Student: A histidine, the second of an adjacent pair, marks the binding site on this DUF86 domain-containing protein from Campylobacterota, and a 64-residue minibinder is modelled against it.

Target sequence: MYDKEIVIDLLHHMIDATEKILHRNRDICSIDDYLQDDNSLMLLDSICMQLIAIGEAVKKIDKETDKKLFKNYTTIPWREVAGMRDILSHHYFDLNAEVVYEVTTEHILNLQTVLKEILNDYP

Starting binder: QRYRYRSFRNDPEGRRLRAAYKRFVRERDDDDDDDDVEDVIRRFLAQQGIKSYEYLIDLNFSLF

Predicted starting complex, target first:
């Protein structure tokens, strides 16, 4: 049995993080836009911090629910989302801007949609 | 630049590894769900004869 309110709070934090990513990415039209100057690189770093936070929240929810919540939402690769926390923090010097661009432009909205679906389904 | 800017589309080895990794993960036993994702990727890369860390982030995100 897990604490429902802890899980709901974490889901809201994750949705909030995805909104920050979408907002910060709003003027990025190409991979090169991340690399223009120091402010753009700071933007890339801030987006990656949100990705790390999302990954940590997935790990916490899996621990709290004994991995029983996300298993029902198979369109998201939750193991790899959780992996963002460890892989990004441990190997940040190998960061590839193309990969961040792909995730932020092509996948974050779908993740947010699924998180909202989970909250709506949550008794 | 501090951040590596390398496109999988401009890297035939990266493209091959991404495709091979997707197959590797698809064919895994579901009972391996508890494996640390970094360990999974490192095991895959070892099977490919690769010790470099440069593909870890790319391969993790390749499944999104």
């Amino acid at each position: 049995m897990y604490d429902k309110e802890i899980v709901i709070d974490l889901l809201h934090h994750m949705i909030d993080a995805t909104e920050k990513i979408l907002h910060r990415n709003r003027d990025i039209c190409s991979i090169d836009d991340y690399l223009q100057d120091d402010n753009s690189l700071m933007l890339l770093d801030s987006i990656c911090m949100q990705l790390i936070a999302i990954g940590e929240a997935v790990k916490k929810i899996d621990k709290e629910t004994d991995k029983k919540l996300f298993k029902n939402y198979t369109t998201i690769p939750w193991r790899e989302v959780a992996g963002m926390r460890d892989i990004l923090s441990h190997h940040y010097f190998d960061l590839n801007a193309e990969v961040v661009y792909e995730v932020t432009t092509e996948h974050i909205l779908n993740l947010q949609t699924v998180l909202k679906e989970i909250l709506n389904d949550y008794p | 630049q501090r951040y590596r800017y390398r496109s999988f589309r401009n890297d035939p080895e990266g493209r091959r590894l991404r495709a091979a990794y997707k197959r590797f993960v698809r064919e895994r036993d579901d009972d391996d769900d508890d494996d640390d994702v970094e360990d999974v990727i490192r095991r895959f890369l070892a099977q490919q004869g690769i010790k470099s860390y440069e593909y870890l982030i790319d391969l993790n995100f390749s499944l999104f």

Tutor: That is the target's H91. All structures here are models, and every effect on binding is predicted from them, not measured.

Student: The binder's D58, in its third helix, rests against target V99. What does D58L do?

Tutor: It is computed to be neutral. Leucine only grazes V99, so its hydrophobic surface probably goes largely unused.

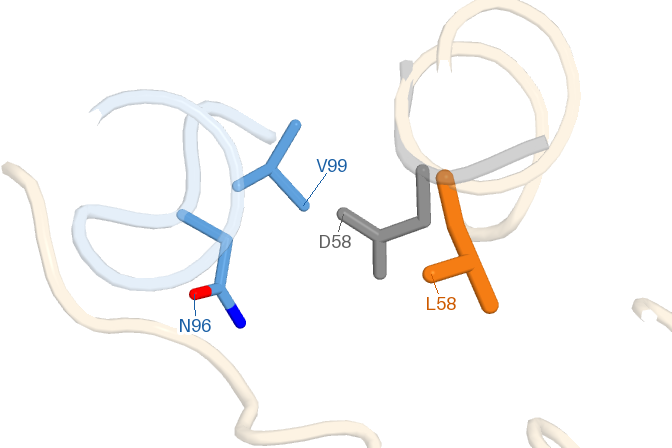
D58L near target N96 and V99, with the old side chain gray, the new one orange and target residues blue. The close-ups each come from a single predicted structure, whose polar contacts are dashed; a bond that most other predictions lack is treated as absent in the text.

Student: What about R6Y? This binder loop residue hydrogen-bonds through its backbone to target N96.

Tutor: The prediction hardly moves. Tyrosine merely brushes target N96 and E98.

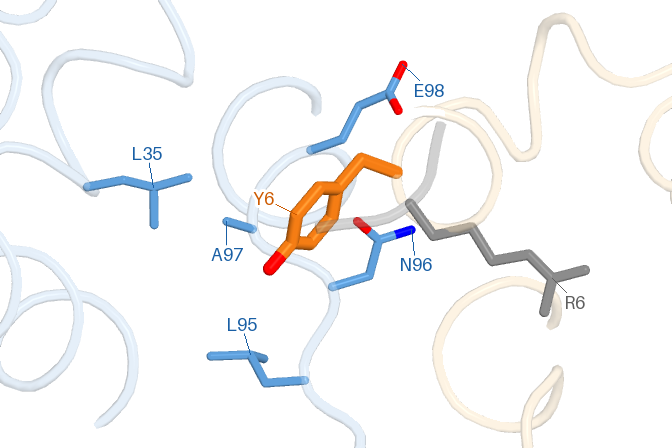
R6Y with target L35, N96 and E98.

Student: Binder L56, in the third helix, lies against target H91. And L56K?

Tutor: That change is computed to be unfavorable, and no reliable pose emerges. A flexible, charged side chain may cover the histidine ring poorly.

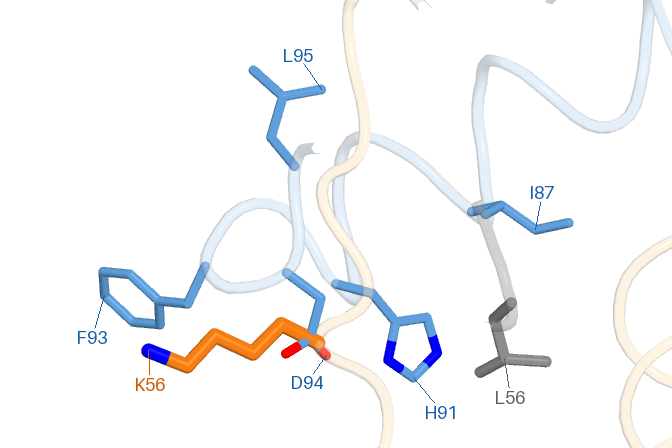
L56K overlaid on the earlier pose, with target I87 and H91.

Student: Next, Y5F with F61Y. Binder Y5 touches target L35, while F61 nestles among target M84, L88, V99 and V103.

Tutor: The pair is computed to be unfavorable, leaving the pose uncertain. A hydroxyl might sit badly in that hydrophobic pocket, but either change could be responsible.

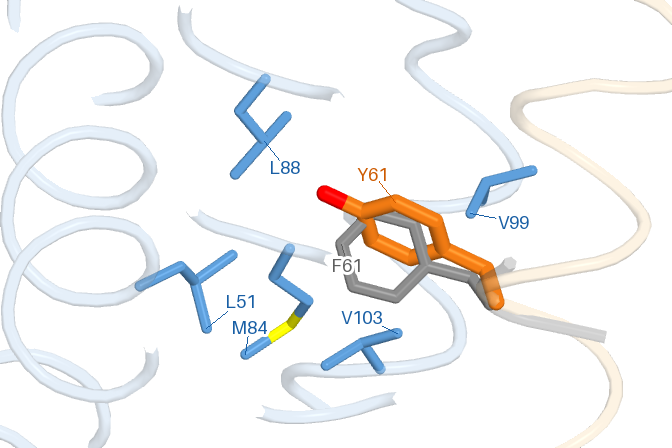
F61Y among target M84, L88, V99 and V103.

Student: How about Y53R with I57Y? Binder Y53 meets target H91, and I57 meets I87, L88, H91 and L95.

Tutor: Together they are computed to be neutral. R53 forms a salt bridge with target D94, and Y57 hydrogen-bonds to the H91 backbone, but the binder's R6 loses its bond to target N96. Gains and losses may cancel.

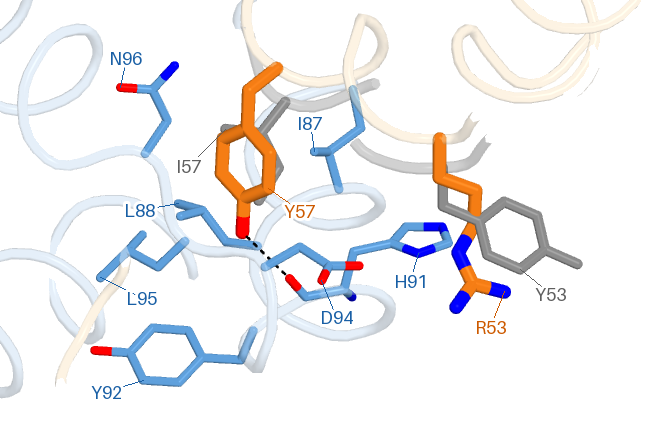
I57Y and Y53R with target I87, H91, D94 and L95.

Student: V37, in the binder's second helix, contacts target E80, G83 and I87. What of V37Y?

Tutor: No real difference is predicted. Tyrosine reaches target K59, R79 and A82, perhaps just trading surfaces, while binder loop bonds to target L95 and E98 disappear.

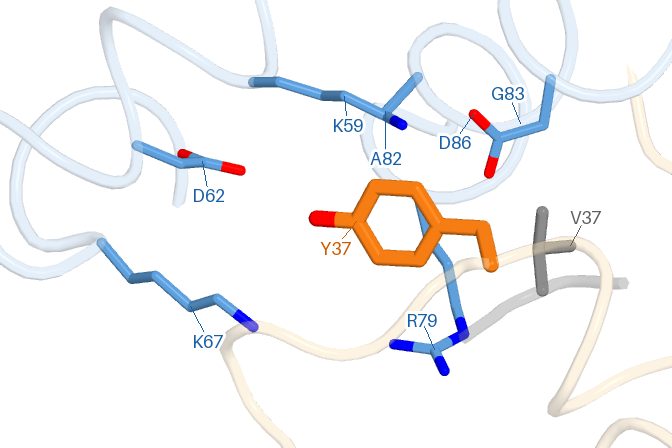
V37Y with target K59, R79, A82 and G83.

Student: Suppose R6T comes with V25L? Binder R6 has that backbone bond, and V25, in the first helix, skims target R79.

Tutor: This mutant is computed to be neutral. T6 keeps the bond to target N96, which needs no arginine side chain, and L25 only skims target E80.

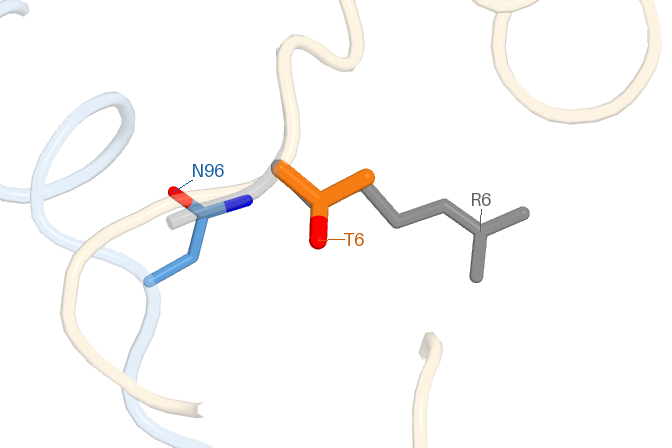
R6T beside target N96.

Student: And D34S with E54D? Binder D34 forms a salt bridge with target K67, while E54 has no lasting contact.

Tutor: They come out about level in the prediction. The bridge goes and D54 sits near the like-charged target D94, so neither feature seems decisive.

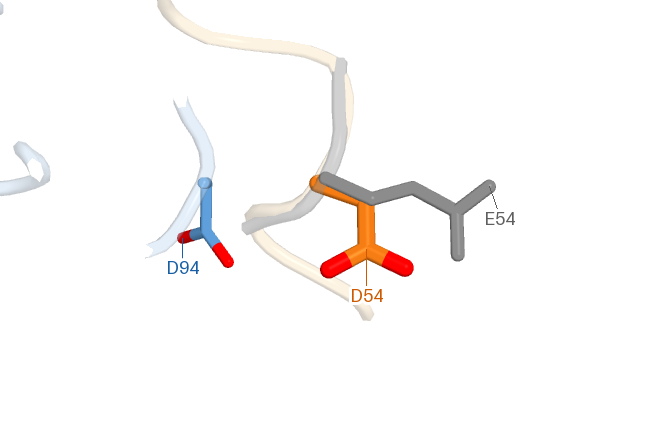
E54D near target D94.

Student: Binder N60, in the third helix, hydrogen-bonds to the backbone of target E80 and touches I87. What happens with N60I?

Tutor: It is computed to be unfavorable, with no dependable pose. Isoleucine's side chain cannot make that hydrogen bond, which may explain the loss.

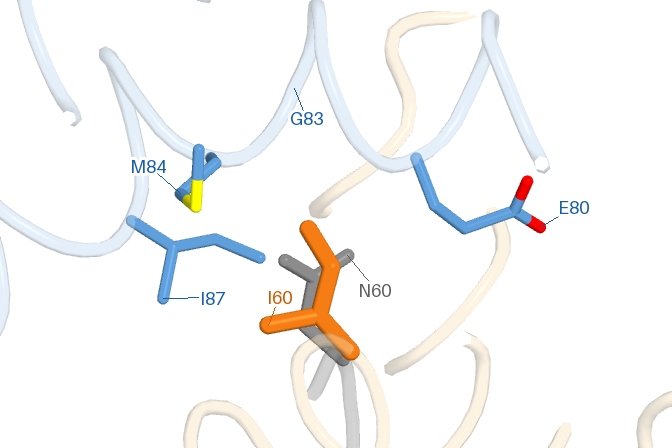
N60I with target E80, G83, M84 and I87.

Student: And N60H, replacing the same asparagine?

Tutor: This one is computed to be favorable and takes over from the starting design as the current lead. Histidine keeps the bond to target E80 and adds contact with G83. Its ring plausibly supplies both a donor and more packing surface.

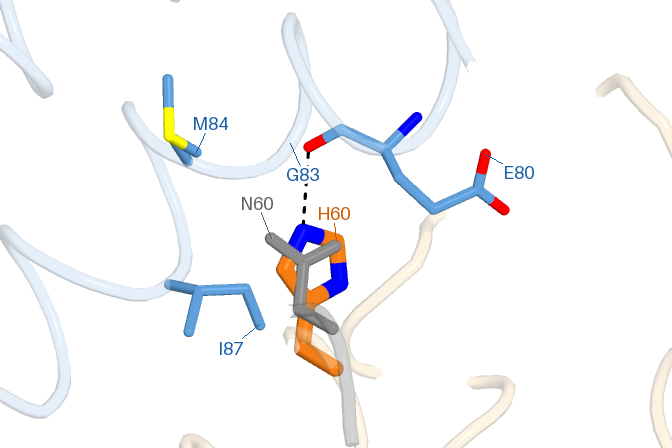
N60H with target E80, G83, M84 and I87.

Student: The binder's terminal F64 lies across target E80, V81, M84 and H107. What does F64Q do?

Tutor: The effect is computed to be strongly unfavorable, and the binder finds no convincing placement. A polar amide is probably a poor cover for this largely hydrophobic patch.

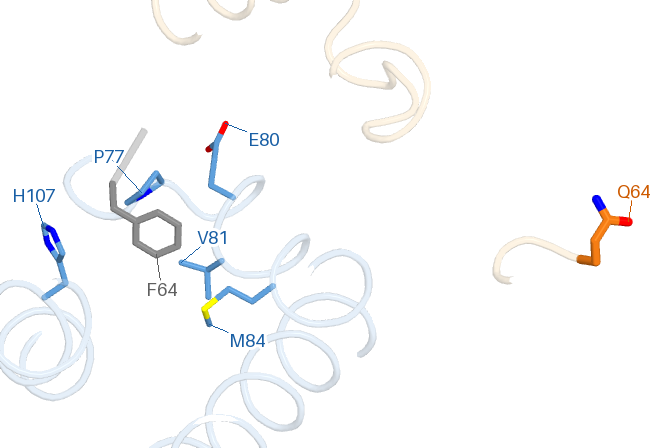
F64Q overlaid on the earlier pose, with target V81, M84 and H107.

Student: In the current lead, binder D58 only grazes target N96 and V99. What about D58W?

Tutor: Tryptophan is computed to be favorable, and it is carried forward. It only brushes target E98, V99 and E102, so the contacts don't explain the gain. Removing the charge seems insufficient, since leucine does that too.

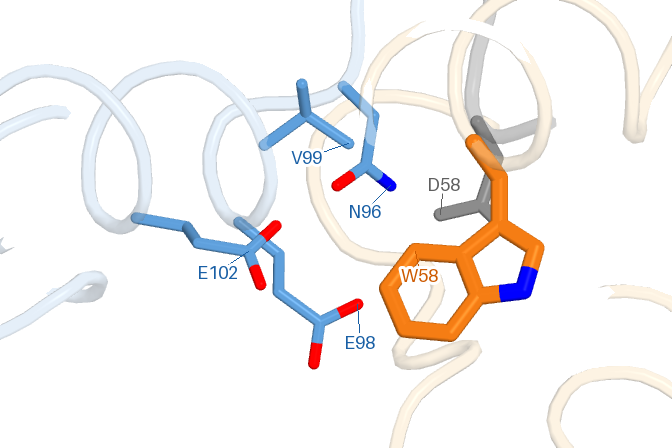
D58W near target E98, V99 and E102.

Student: Binder L56 now touches target I87 and H91. How does L56Y fare?

Tutor: It is computed to be favorable and joins the current lead. Tyrosine lies against target H91, while binder W58 settles onto target V99 and binder E38 shifts its packing toward target H90. An aromatic ring may suit the histidine better than leucine or lysine does.

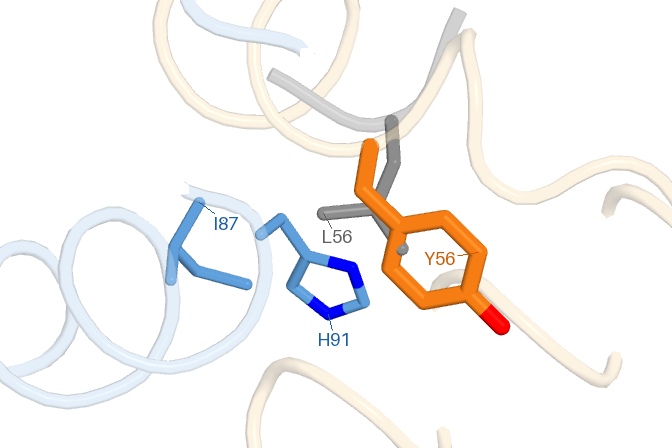
L56Y with target I87 and H91.

Student: What if binder F61, amid target M84, L88, V99 and V103, is changed alone, as F61H?

Tutor: That is computed to be strongly unfavorable, without a trustworthy pose. The pocket appears to dislike polar atoms even on a ring, which would also fit the mutant containing F61Y.

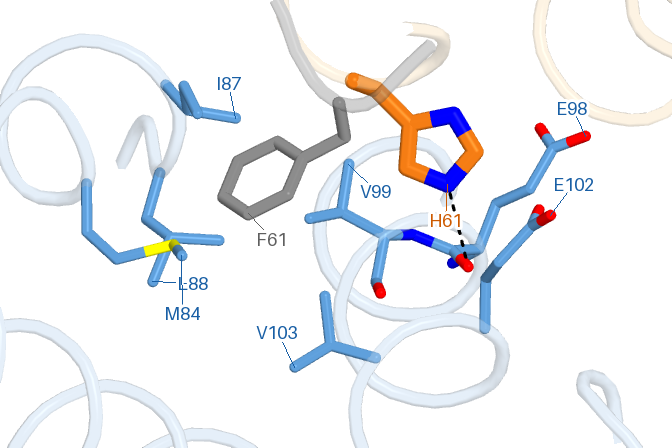
F61H among target M84, L88, V99 and V103.

Student: S7, in the binder's early loop, hydrogen-bonds to target E98. And S7A?

Tutor: Small as it is, the change is computed to be strongly unfavorable. Alanine makes no steady contact and the pose shifts, with the backbone of binder R4 and Y5 bonding to target E98 in place of F8 and R9. The serine hydroxyl probably holds this loop in register.

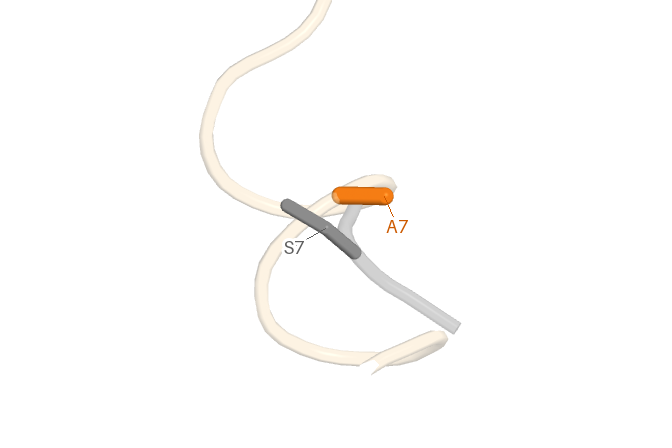
S7A, with the old binder overlaid on the new pose and no target residue close enough to draw.

Student: R18, in the binder's first helix, has a salt bridge with target E102. What about R18K?

Tutor: The swap is computed to be neutral. Lysine loses the bridge, but binder R9 picks up target E102, possibly compensating.

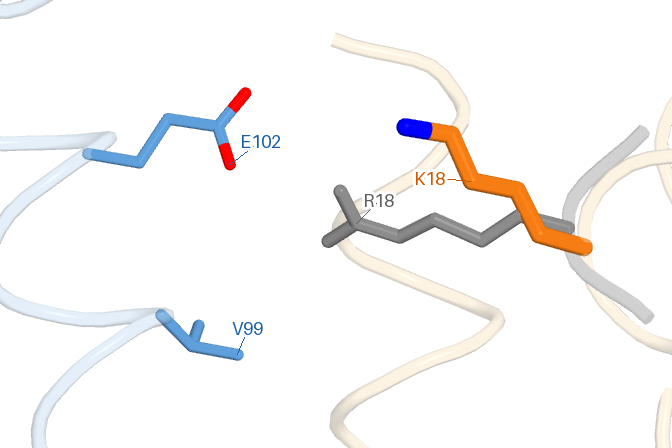
R18K with target V99 and E102.

Student: Binder H60 bonds to the backbone of target E80 and touches G83 and I87. What does H60I give?

Tutor: A result computed to be strongly unfavorable, with no settled pose. Isoleucine does worse than both asparagine and histidine, which suggests that this position needs a donor.

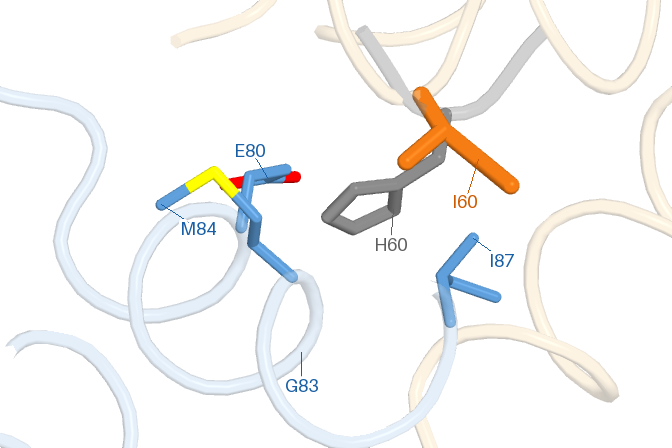
H60I with target E80, G83, M84 and I87.

Student: And F64M, where the binder's ring covers target E80, V81, M84 and H107?

Tutor: Methionine is computed to be neutral, and the current lead keeps phenylalanine. M64 retains only target E80 and V81. Set beside glutamine, this suggests that hydrophobicity matters more here than aromaticity.

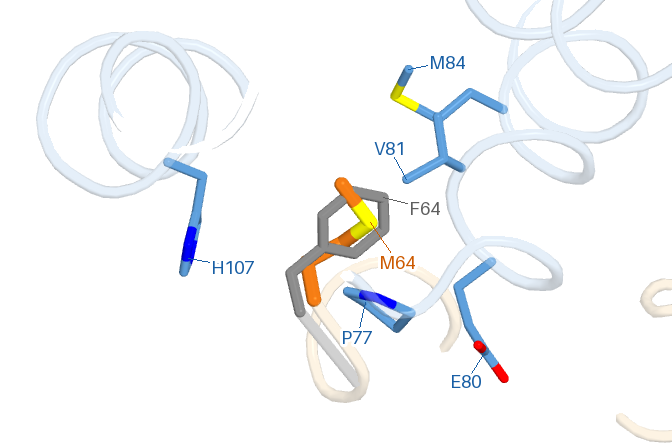
F64M with target E80, V81, M84 and H107.

Student: What about Y53K with I57T? Binder Y53 has leaned on target H91, and I57 contacts I87, L88, H91, L95 and V99.

Tutor: The combination is computed to be favorable and becomes the current lead. K53 only skims target H91 and D94. T57 keeps I87 and L95 and hydrogen-bonds to the N96 backbone, while binder F64 gains target V103. The new bond may help, but neither change is tested alone.

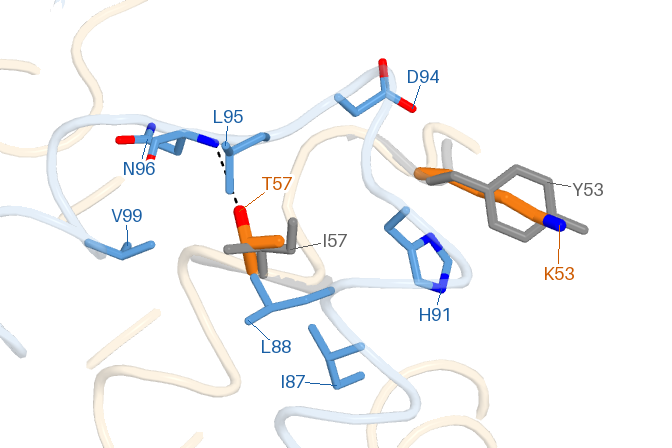
I57T and Y53K with target I87, H91, D94, L95 and N96.

Student: Which design is best overall?

Tutor: That one, carrying Y53K, L56Y, I57T, D58W and N60H. It is predicted to bind far better than the start, with a confidently modelled interface.

Final binder: QRYRYRSFRNDPEGRRLRAAYKRFVRERDDDDDDDDVEDVIRRFLAQQGIKSKEYYTWLHFSLF

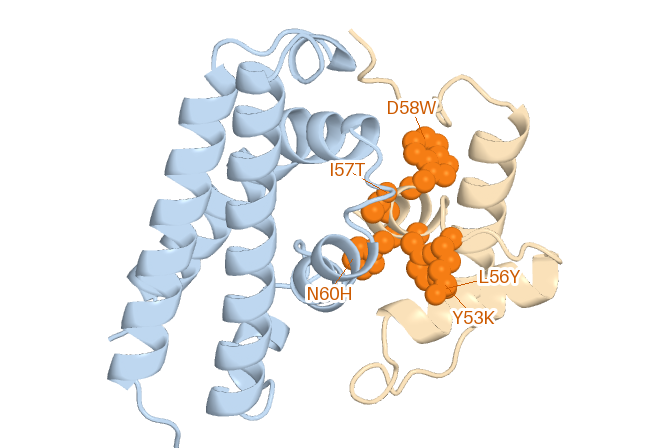
The final complex, with the target pale blue, the binder pale orange and the changed side chains as orange spheres.

Student: So what does this target want from a binder?

Tutor: The predictions favor a hydrophobic core with well-placed hydrogen bonds around it. At binder position 61, they favor phenylalanine in the pocket of target M84, L88, V99 and V103, and at 64, phenylalanine or methionine beside target V81. Position 60 does best with histidine bonding to the target's E80 backbone, 56 with tyrosine against target H91, and 7 with serine bonding to target E98.

Tryptophan at binder position 58 is also favored, for unclear reasons, as is threonine at 57 together with lysine at 53. Positions 6, 18, 34 and 37 look more forgiving. The predictions argue against polar side chains at 61 and 64, lysine at 56, and losing the hydrogen-bonding side chain at 7 or 60.